Substitutions in a minibinder against PRTRC system protein C

The target was PRTRC system protein C from Gammaproteobacteria, possibly a single domain of it: MQTINLLRRTFKIGSAIVDDPVPGLPLETAQQILSATYPQVRWTTLYETDGLLVGNTLQYEFLIPPVKTNG

The starting design was a helical minibinder of 92 residues: SNFERARRERIIQLIRRLFASMVEELEEEGNDEAIEELIKDYNEIMRIVKKNGGDIAAIIRKFERMVERLAEDHPDLAEKIEAVIEELRELQ

This is the structural model for those sequences.
């Protein structure tokens, strides 16, 4: 049985699910750190209301604008 | 405004504390089905909070349905929810 933890955060970036790099720190700090690996997140803003329980953690999804192509 | 932001943060605090307590009790029981239902309830409530600046009346109606669902088998959880409903009415 998996333990639900409303204090443990995960972040969804496209298809990637990554663990919280800075537990207990503001979402803005986590976003800054994640932007080093995922630059597409730097143009977004997360709010506490964006956290939903997925699996056993609070998951925050970065809503990345689609890149438009004329293909 | 700062007042609306503080009120919204208070609502989120109440919800998270309530659900953490309820989930903890259900985990001690090993009642995975009840926990799965609470996960769905939490996510529905948080979507209401996000939409339209946190419609407190809609949140209360959702909690009232949860009380009805839980009253027979988990009256202690229903009591916790009723206490939060009372706090939410004071924030309207």
């Amino acid at each position: 049985m998996q333990t639900i933890n409303l204090l443990r955060r995960t972040f969804k970036i496209g298809s990637a699910i990554v663990d919280d790099p800075v537990p207990g720190l503001p979402l803005e700090t986590a976003q800054q750190i994640l932007s080093a690996t995922y630059p597409q997140v730097r143009w977004t803003t997360l709010y506490e209301t964006d956290g939903l329980l997925v699996g056993n953690t609070l998951q925050y999804e970065f809503l990345i604008p689609p890149v438009k192509t004329n293909g | 405004s700062n007042f609306e932001r503080a009120r919204r943060e208070r609502i989120i605090q109440l919800i998270r504390r309530l659900f953490a307590s309820m989930v903890e009790e259900l985990e001690e029981e090993g009642n995975d089905e009840a926990i799965e239902e609470l996960i769905k309830d939490y996510n529905e409530i948080m979507r209401i909070v996000k939409k339209n600046g946190g419609d407190i009346a809609a949140i209360i109606r959702k909690f009232e349905r949860m009380v009805e669902r839980l009253a027979e088998d988990h009256p202690d959880l229903a009591e916790k929810i009723e206490a939060v409903i009372e706090e939410l009415r004071e924030l309207q």

The site comprised the target's N-terminal loop (Gln2 to Leu7), a helical stretch (Glu48, Thr49, Asp50), and strand residues Leu52, Leu53, Leu58 and Tyr60, with Gly51, Gly55 and Asn56 in adjoining loops. All structures and binding outcomes were computed, and none was measured experimentally. The starting design, which could not be placed reliably on the target, served as the initial running best. Every substitution was in the binder.

1. The variant with isoleucine 35 to arginine, in helix 2, was predicted to bind less tightly than the running best. A branched hydrocarbon became a long, charged side chain, but neither design had a reliable placement from which to explain the loss.

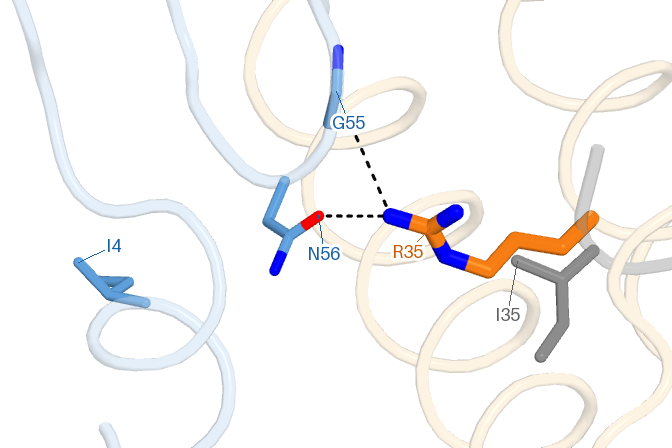
Isoleucine 35 to arginine near target Ile4, Gly55 and Asn56, with the old side chain gray, the new one orange and target residues blue. The close-ups each come from a single predicted structure, whose polar contacts are dashed; a bond that most other predictions lack is treated as absent in the text.

2. Introduced into helix 2, asparagine 43 to methionine compromised predicted affinity. The substitution gave up an amide that could form hydrogen bonds, although the binding mode remained too uncertain to identify a partner.

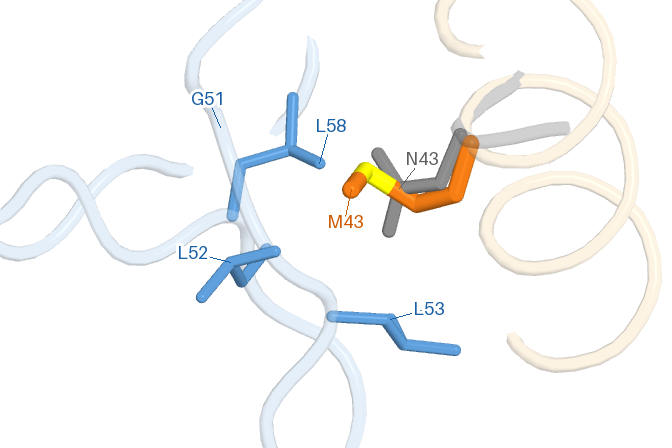
Asparagine 43 to methionine near target Leu52, Leu53 and Leu58, with the old binder superposed on the new pose.

3. Here aspartate 32 to glutamate, in helix 2, kept predicted binding steady. The longer acid retained the charge and only grazed target Met1. It was not carried forward.

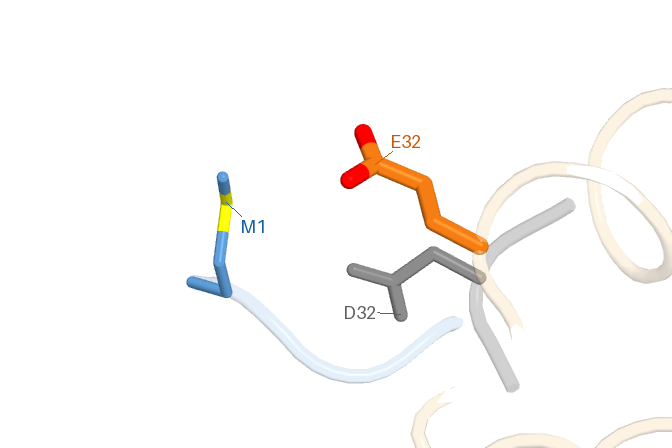
Aspartate 32 to glutamate beside target Met1.

4. The complex with the asparagine 43 to glutamine variant was predicted to be weaker than that of the running best. Its geometry was again unresolved. Both methionine and glutamine are longer than asparagine, which tentatively suggested a preference for a short side chain.

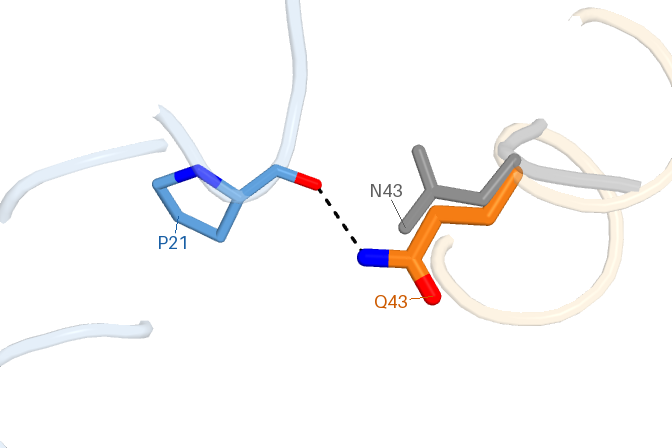
Asparagine 43 to glutamine near target Pro21, with the old binder superposed on the new pose.

5. Introduced into helix 1, arginine 8 to isoleucine improved predicted affinity, and this design became the running best. The binder now took up a defined position, with Ile8 brushing target Thr49. So light a contact hardly explained the gain; removing a flexible, charged side chain at the edge of the site may have mattered more.

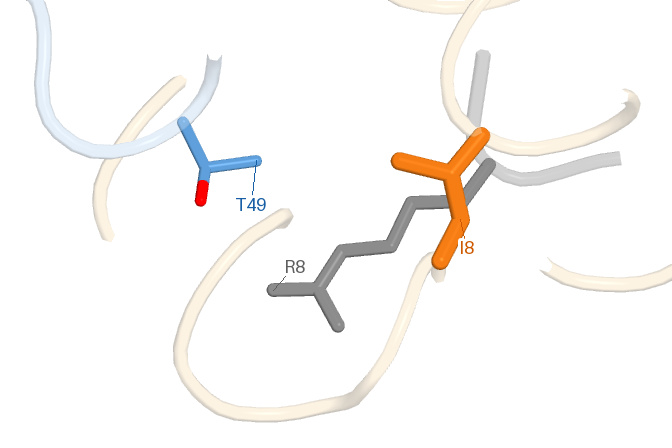
Arginine 8 to isoleucine beside target Thr49.

6. Here arginine 16 to lysine, in helix 1, lowered predicted binding. Arg16 had formed a salt bridge with target Glu48, hydrogen-bonded to that residue's backbone and to target Tyr60, and lain against target Leu58. With lysine, the binder could no longer be placed reliably. Positive charge alone was evidently insufficient, and hydrogen-bond geometry may have counted for more.

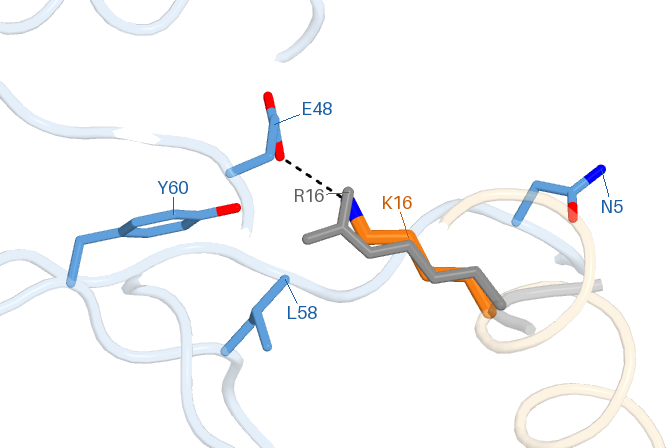
Arginine 16 to lysine among target Asn5, Glu48, Leu58 and Tyr60.

7. The variant with isoleucine 39 to alanine, in helix 2, was predicted to bind more tightly and became the running best. Ile39 had rested on target Ile4 and Leu53, whereas alanine touched only Leu53. The binder shifted: its Ala20 settled against target Asn5 and Leu6, and its Arg16 against target Glu48. Binder Val23 left target Ile4, and binder Glu27 left target Thr3 and Ile4. The smaller side chain probably allowed the helices to sit more favorably.

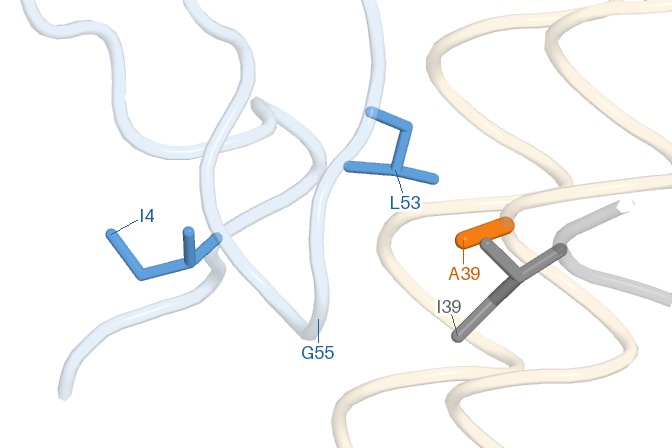
Isoleucine 39 to alanine near target Ile4, Leu53 and Gly55.

8. Introduced into helix 3, glutamate 72 to glycine conserved predicted affinity and was not retained. Neither residue made lasting contact with the target, and the tendency of glycine to loosen helices had no evident cost.

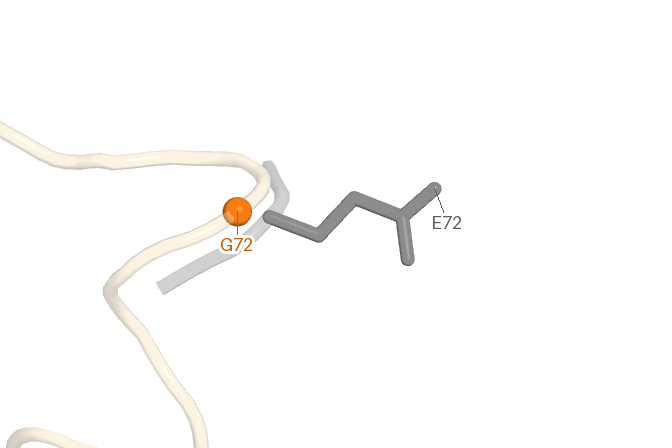
Glutamate 72 to glycine, with no target residue close enough to be drawn.

9. Together, arginine 17 to glutamate in helix 1, and tyrosine 42 to alanine and methionine 46 to tyrosine in helix 2, lowered predicted binding. The binder adopted a different orientation, and position 17 lost its slight contact with target Asn5. Position 42 moved from target Leu53 and Leu58 to Leu6 and Leu7. Position 46 left target Thr49, its new ring covering target Gly51, Leu53 and Leu58 and hydrogen-bonding to the backbone of target Glu48 and Gly51. Covering the leucines from this position thus did not rescue the design, though no single substitution could be blamed.

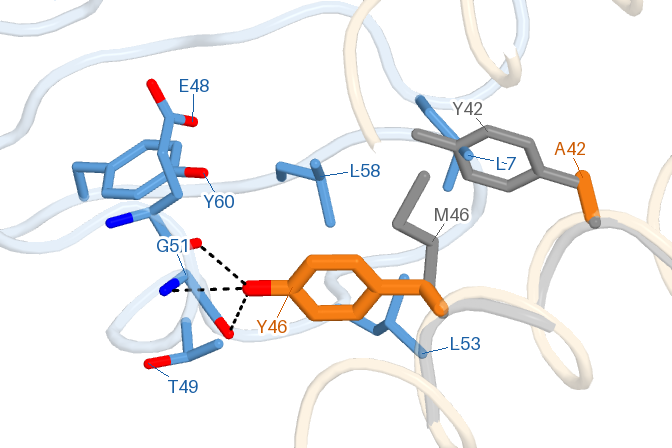
Methionine 46 to tyrosine and tyrosine 42 to alanine near target Leu7, Glu48, Gly51, Leu53 and Leu58, with the old binder superposed on the new pose.

10. The arginine 16 to glutamine variant was predicted to form a tighter complex and became the running best. Gln16 hydrogen-bonded to target Glu48, giving up the salt bridge and the contacts with target Leu58 and Tyr60. The lost contacts did not explain a gain. A shorter, neutral donor may have been less costly to immobilize and strip of water than either arginine or lysine.

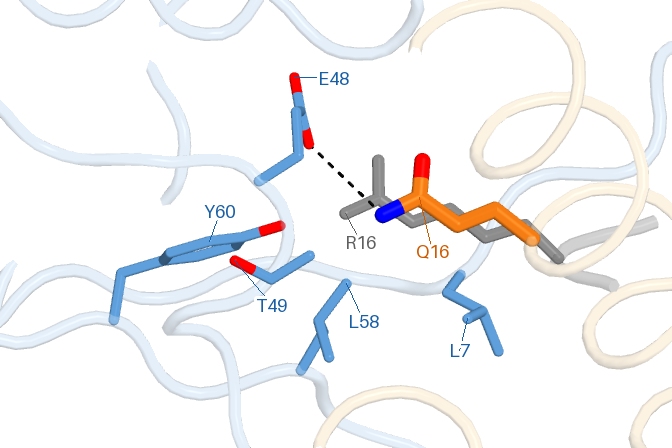
Arginine 16 to glutamine near target Leu7, Glu48, Leu58 and Tyr60.

11. Methionine 46 to isoleucine gave an unchanged predicted affinity and was not kept. Both hydrophobic side chains lay against target Thr49, and binder Val49 lost its contact with that threonine without apparent penalty.

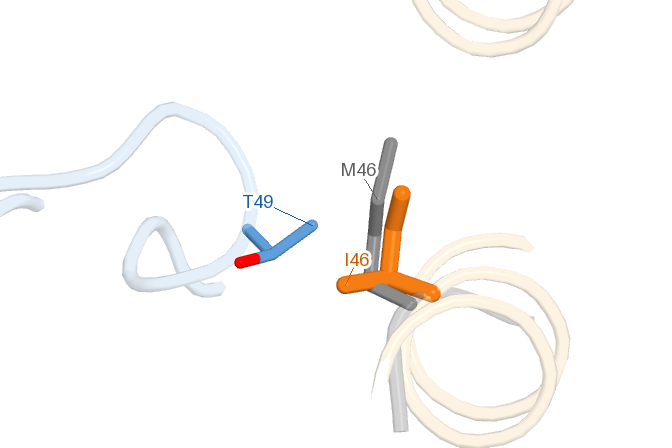
Methionine 46 to isoleucine beside target Thr49.

12. Here glutamate 27 to histidine, in helix 1, held predicted binding level, leaving the running best in place. Glu27 had pressed against target Asn56 and hydrogen-bonded to it, while histidine scarcely reached it. That bond apparently contributed little, as is common where water can compete.

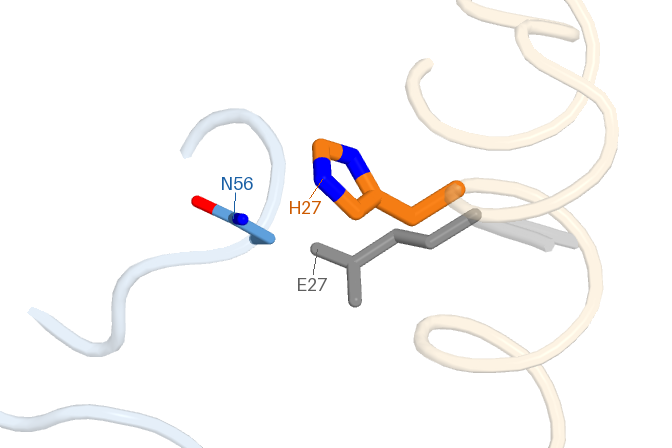
Glutamate 27 to histidine beside target Asn56.

13. The variant combining alanine 20 to phenylalanine and serine 21 to glutamine in helix 1 with tyrosine 42 to aspartate was predicted to bind far less tightly. It had no dependable binding mode. Ala20 had fitted against target Asn5, Leu6 and Leu7, Ser21 had grazed target Asn5, and Tyr42 had covered target Leu53 and Leu58. Crowding at the loop and a charge facing the leucines were both plausible causes, but they could not be separated.

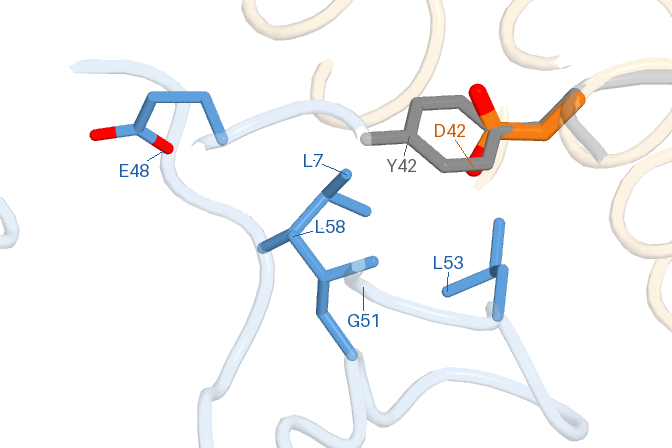
Tyrosine 42 to aspartate near target Leu7, Leu53 and Leu58, with the variant superposed on the earlier design's pose.

14. Alanine 39 to serine preserved predicted affinity and was not adopted. Serine kept the contact with target Leu53 despite its hydroxyl. Taken with the isoleucine result, this suggested that small size mattered more here than hydrophobicity.

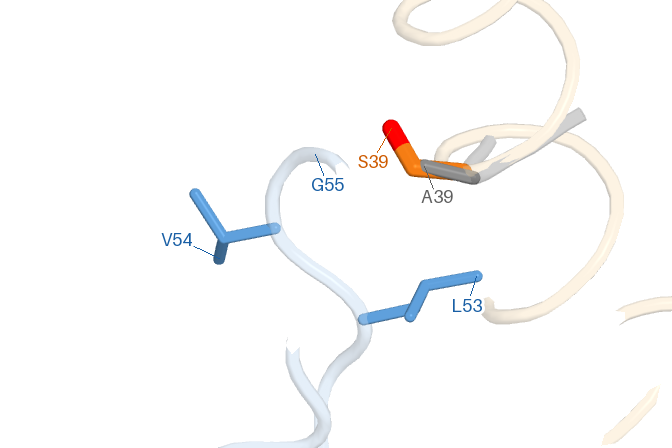
Alanine 39 to serine near target Leu53, Val54 and Gly55.

15. Here valine 23 to glutamine, in helix 1, left predicted binding steady and was not carried forward. Glutamine stayed against target Asn56 and added a hydrogen bond to its backbone, while binder Gln16, Phe19 and Tyr42 gained contact with target Leu7. The additions brought no net benefit, perhaps because the amide had to shed water.

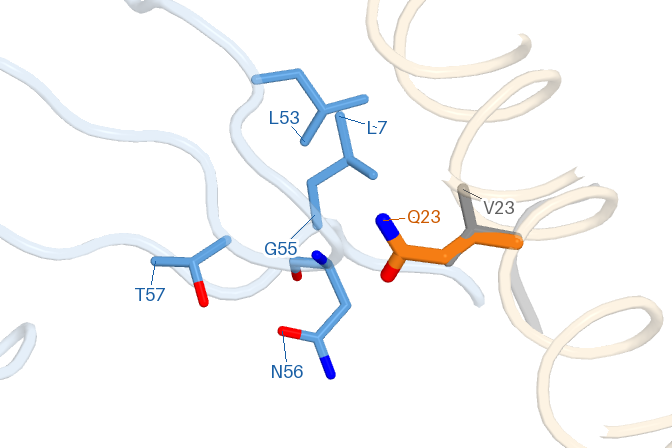
Valine 23 to glutamine near target Leu7, Gly55 and Asn56.

16. The alanine 20 to valine variant was predicted to bind more weakly than the running best. Valine met the same target residues, Asn5, Leu6 and Leu7, so its bulk gained no new partner. Its branched side chain probably fitted this close approach less well, and valine also favors helices less than alanine does.

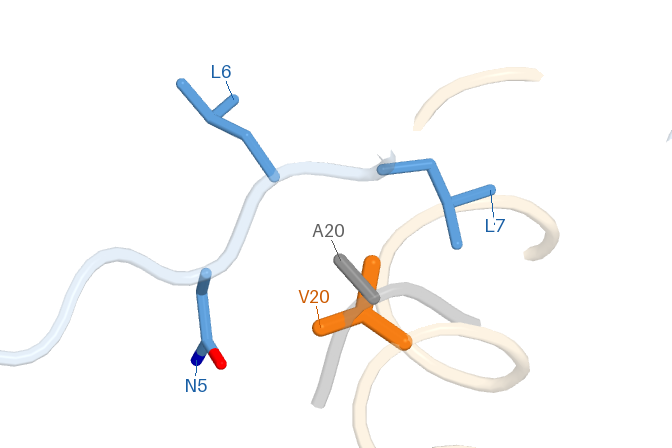
Alanine 20 to valine against target Asn5, Leu6 and Leu7.

17. Introduced into helix 2, lysine 50 to asparagine conserved predicted affinity and was not retained. A salt bridge with target Asp50 gave way to contact with target Thr49, which suggested that the ion pair was dispensable.

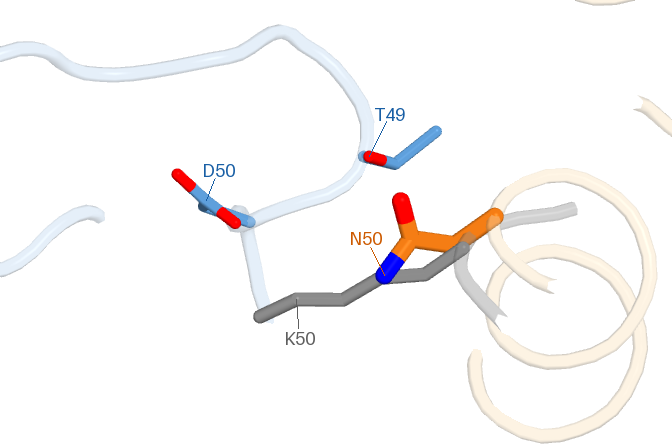
Lysine 50 to asparagine beside target Thr49 and Asp50.

18. Here tyrosine 42 to threonine lowered predicted binding. Threonine touched target Leu53 but no longer reached Leu58, and the binder shifted. Its Glu9 gained contact with target Thr49, and its Phe19 with target Leu7 and Leu53. Binder Gln16, however, lost its hydrogen bond to target Glu48, while binder Glu27 and Met46 parted from target Asn56 and Thr49, respectively. The aromatic ring, spanning both leucines, had probably helped hold the binder in register.

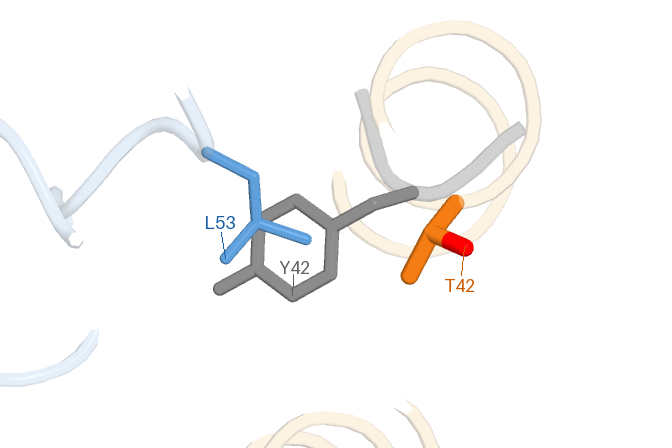
Tyrosine 42 to threonine beside target Leu53, with the old binder superposed on the new pose.

19. The variant combining glutamate 24 to tyrosine in helix 1 with lysine 50 to glutamate and lysine 51 to glutamate in helix 2 was predicted to bind more tightly and became the running best. Glu24 had only skimmed target Asn5, whereas tyrosine lay on target Thr3 and Ile4. Binder Ser21 gained a backbone-to-backbone hydrogen bond with target Ile4, and binder Ile12 left target Thr49. Glu50 touched target Thr49 but replaced the salt bridge to target Asp50 with a nearby like charge. Position 51 made no lasting contact before or after. Closer engagement of the N-terminal loop offered a plausible explanation, although no substitution was tested alone.

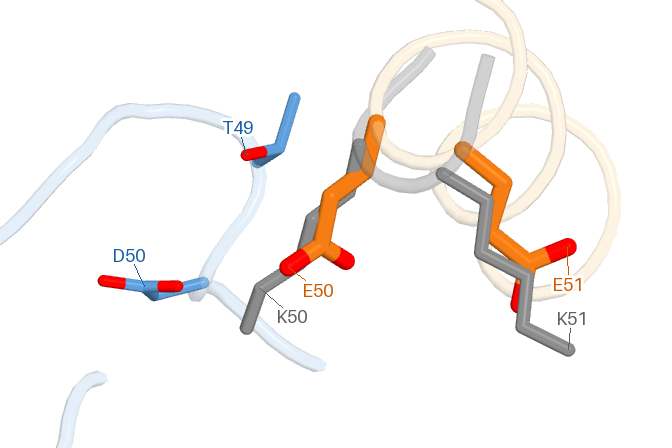
Lysine 50 to glutamate and lysine 51 to glutamate near target Thr49 and Asp50.

Design 19 was the best overall, with a confidently modelled interface and far stronger predicted binding than the start. It carried the substituted residues Ile8, Gln16, Tyr24, Ala39, Glu50 and Glu51: SNFERARIERIIQLIQRLFASMVYELEEEGNDEAIEELAKDYNEIMRIVEENGGDIAAIIRKFERMVERLAEDHPDLAEKIEAVIEELRELQ

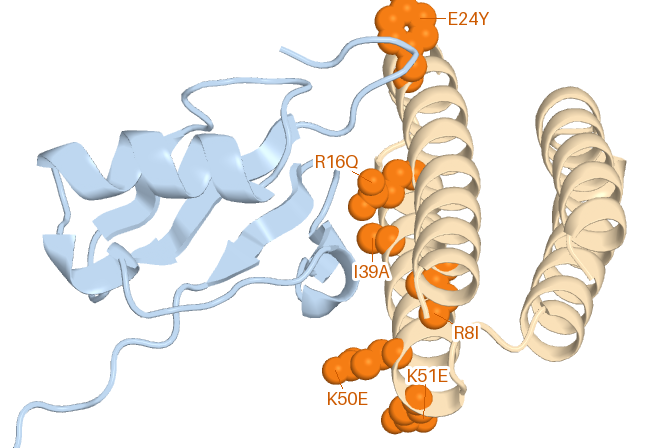
The whole final complex, with the target pale blue, the binder pale orange and side chains that differ from the start as orange spheres.

The predictions favored a binder with one helix along the target's N-terminal loop and another across its strand leucines. Helix 1 did best with a small Ala20 against target Asn5, Leu6 and Leu7, and a neutral Gln16 hydrogen-bonded to target Glu48. Isoleucine was preferred to arginine at position 8. Binder Tyr24 on target Thr3 and Ile4, and the backbone bond from binder Ser21, belonged to the best design, though their separate value was unknown.

In helix 2, the predictions favored a small residue at position 39 against target Leu53 and the aromatic Tyr42 across target Leu53 and Leu58. Binder Asn43 ultimately lay on target Leu52 and Leu53 and hydrogen-bonded to the Leu53 backbone; longer replacements had fared worse, although only before the binding mode was defined. The same caveat applied to arginine in place of binder Ile35, which came to rest on target Gly55. Methionine and isoleucine served equally at position 46 against target Thr49.

The predictions argued against added bulk at binder positions 20 and 39, lysine at 16 and loss of the ring at 42. Individual hydrogen bonds to target Asn56 and the salt bridge to target Asp50 appeared optional, with close fit counting for more than charge pairing.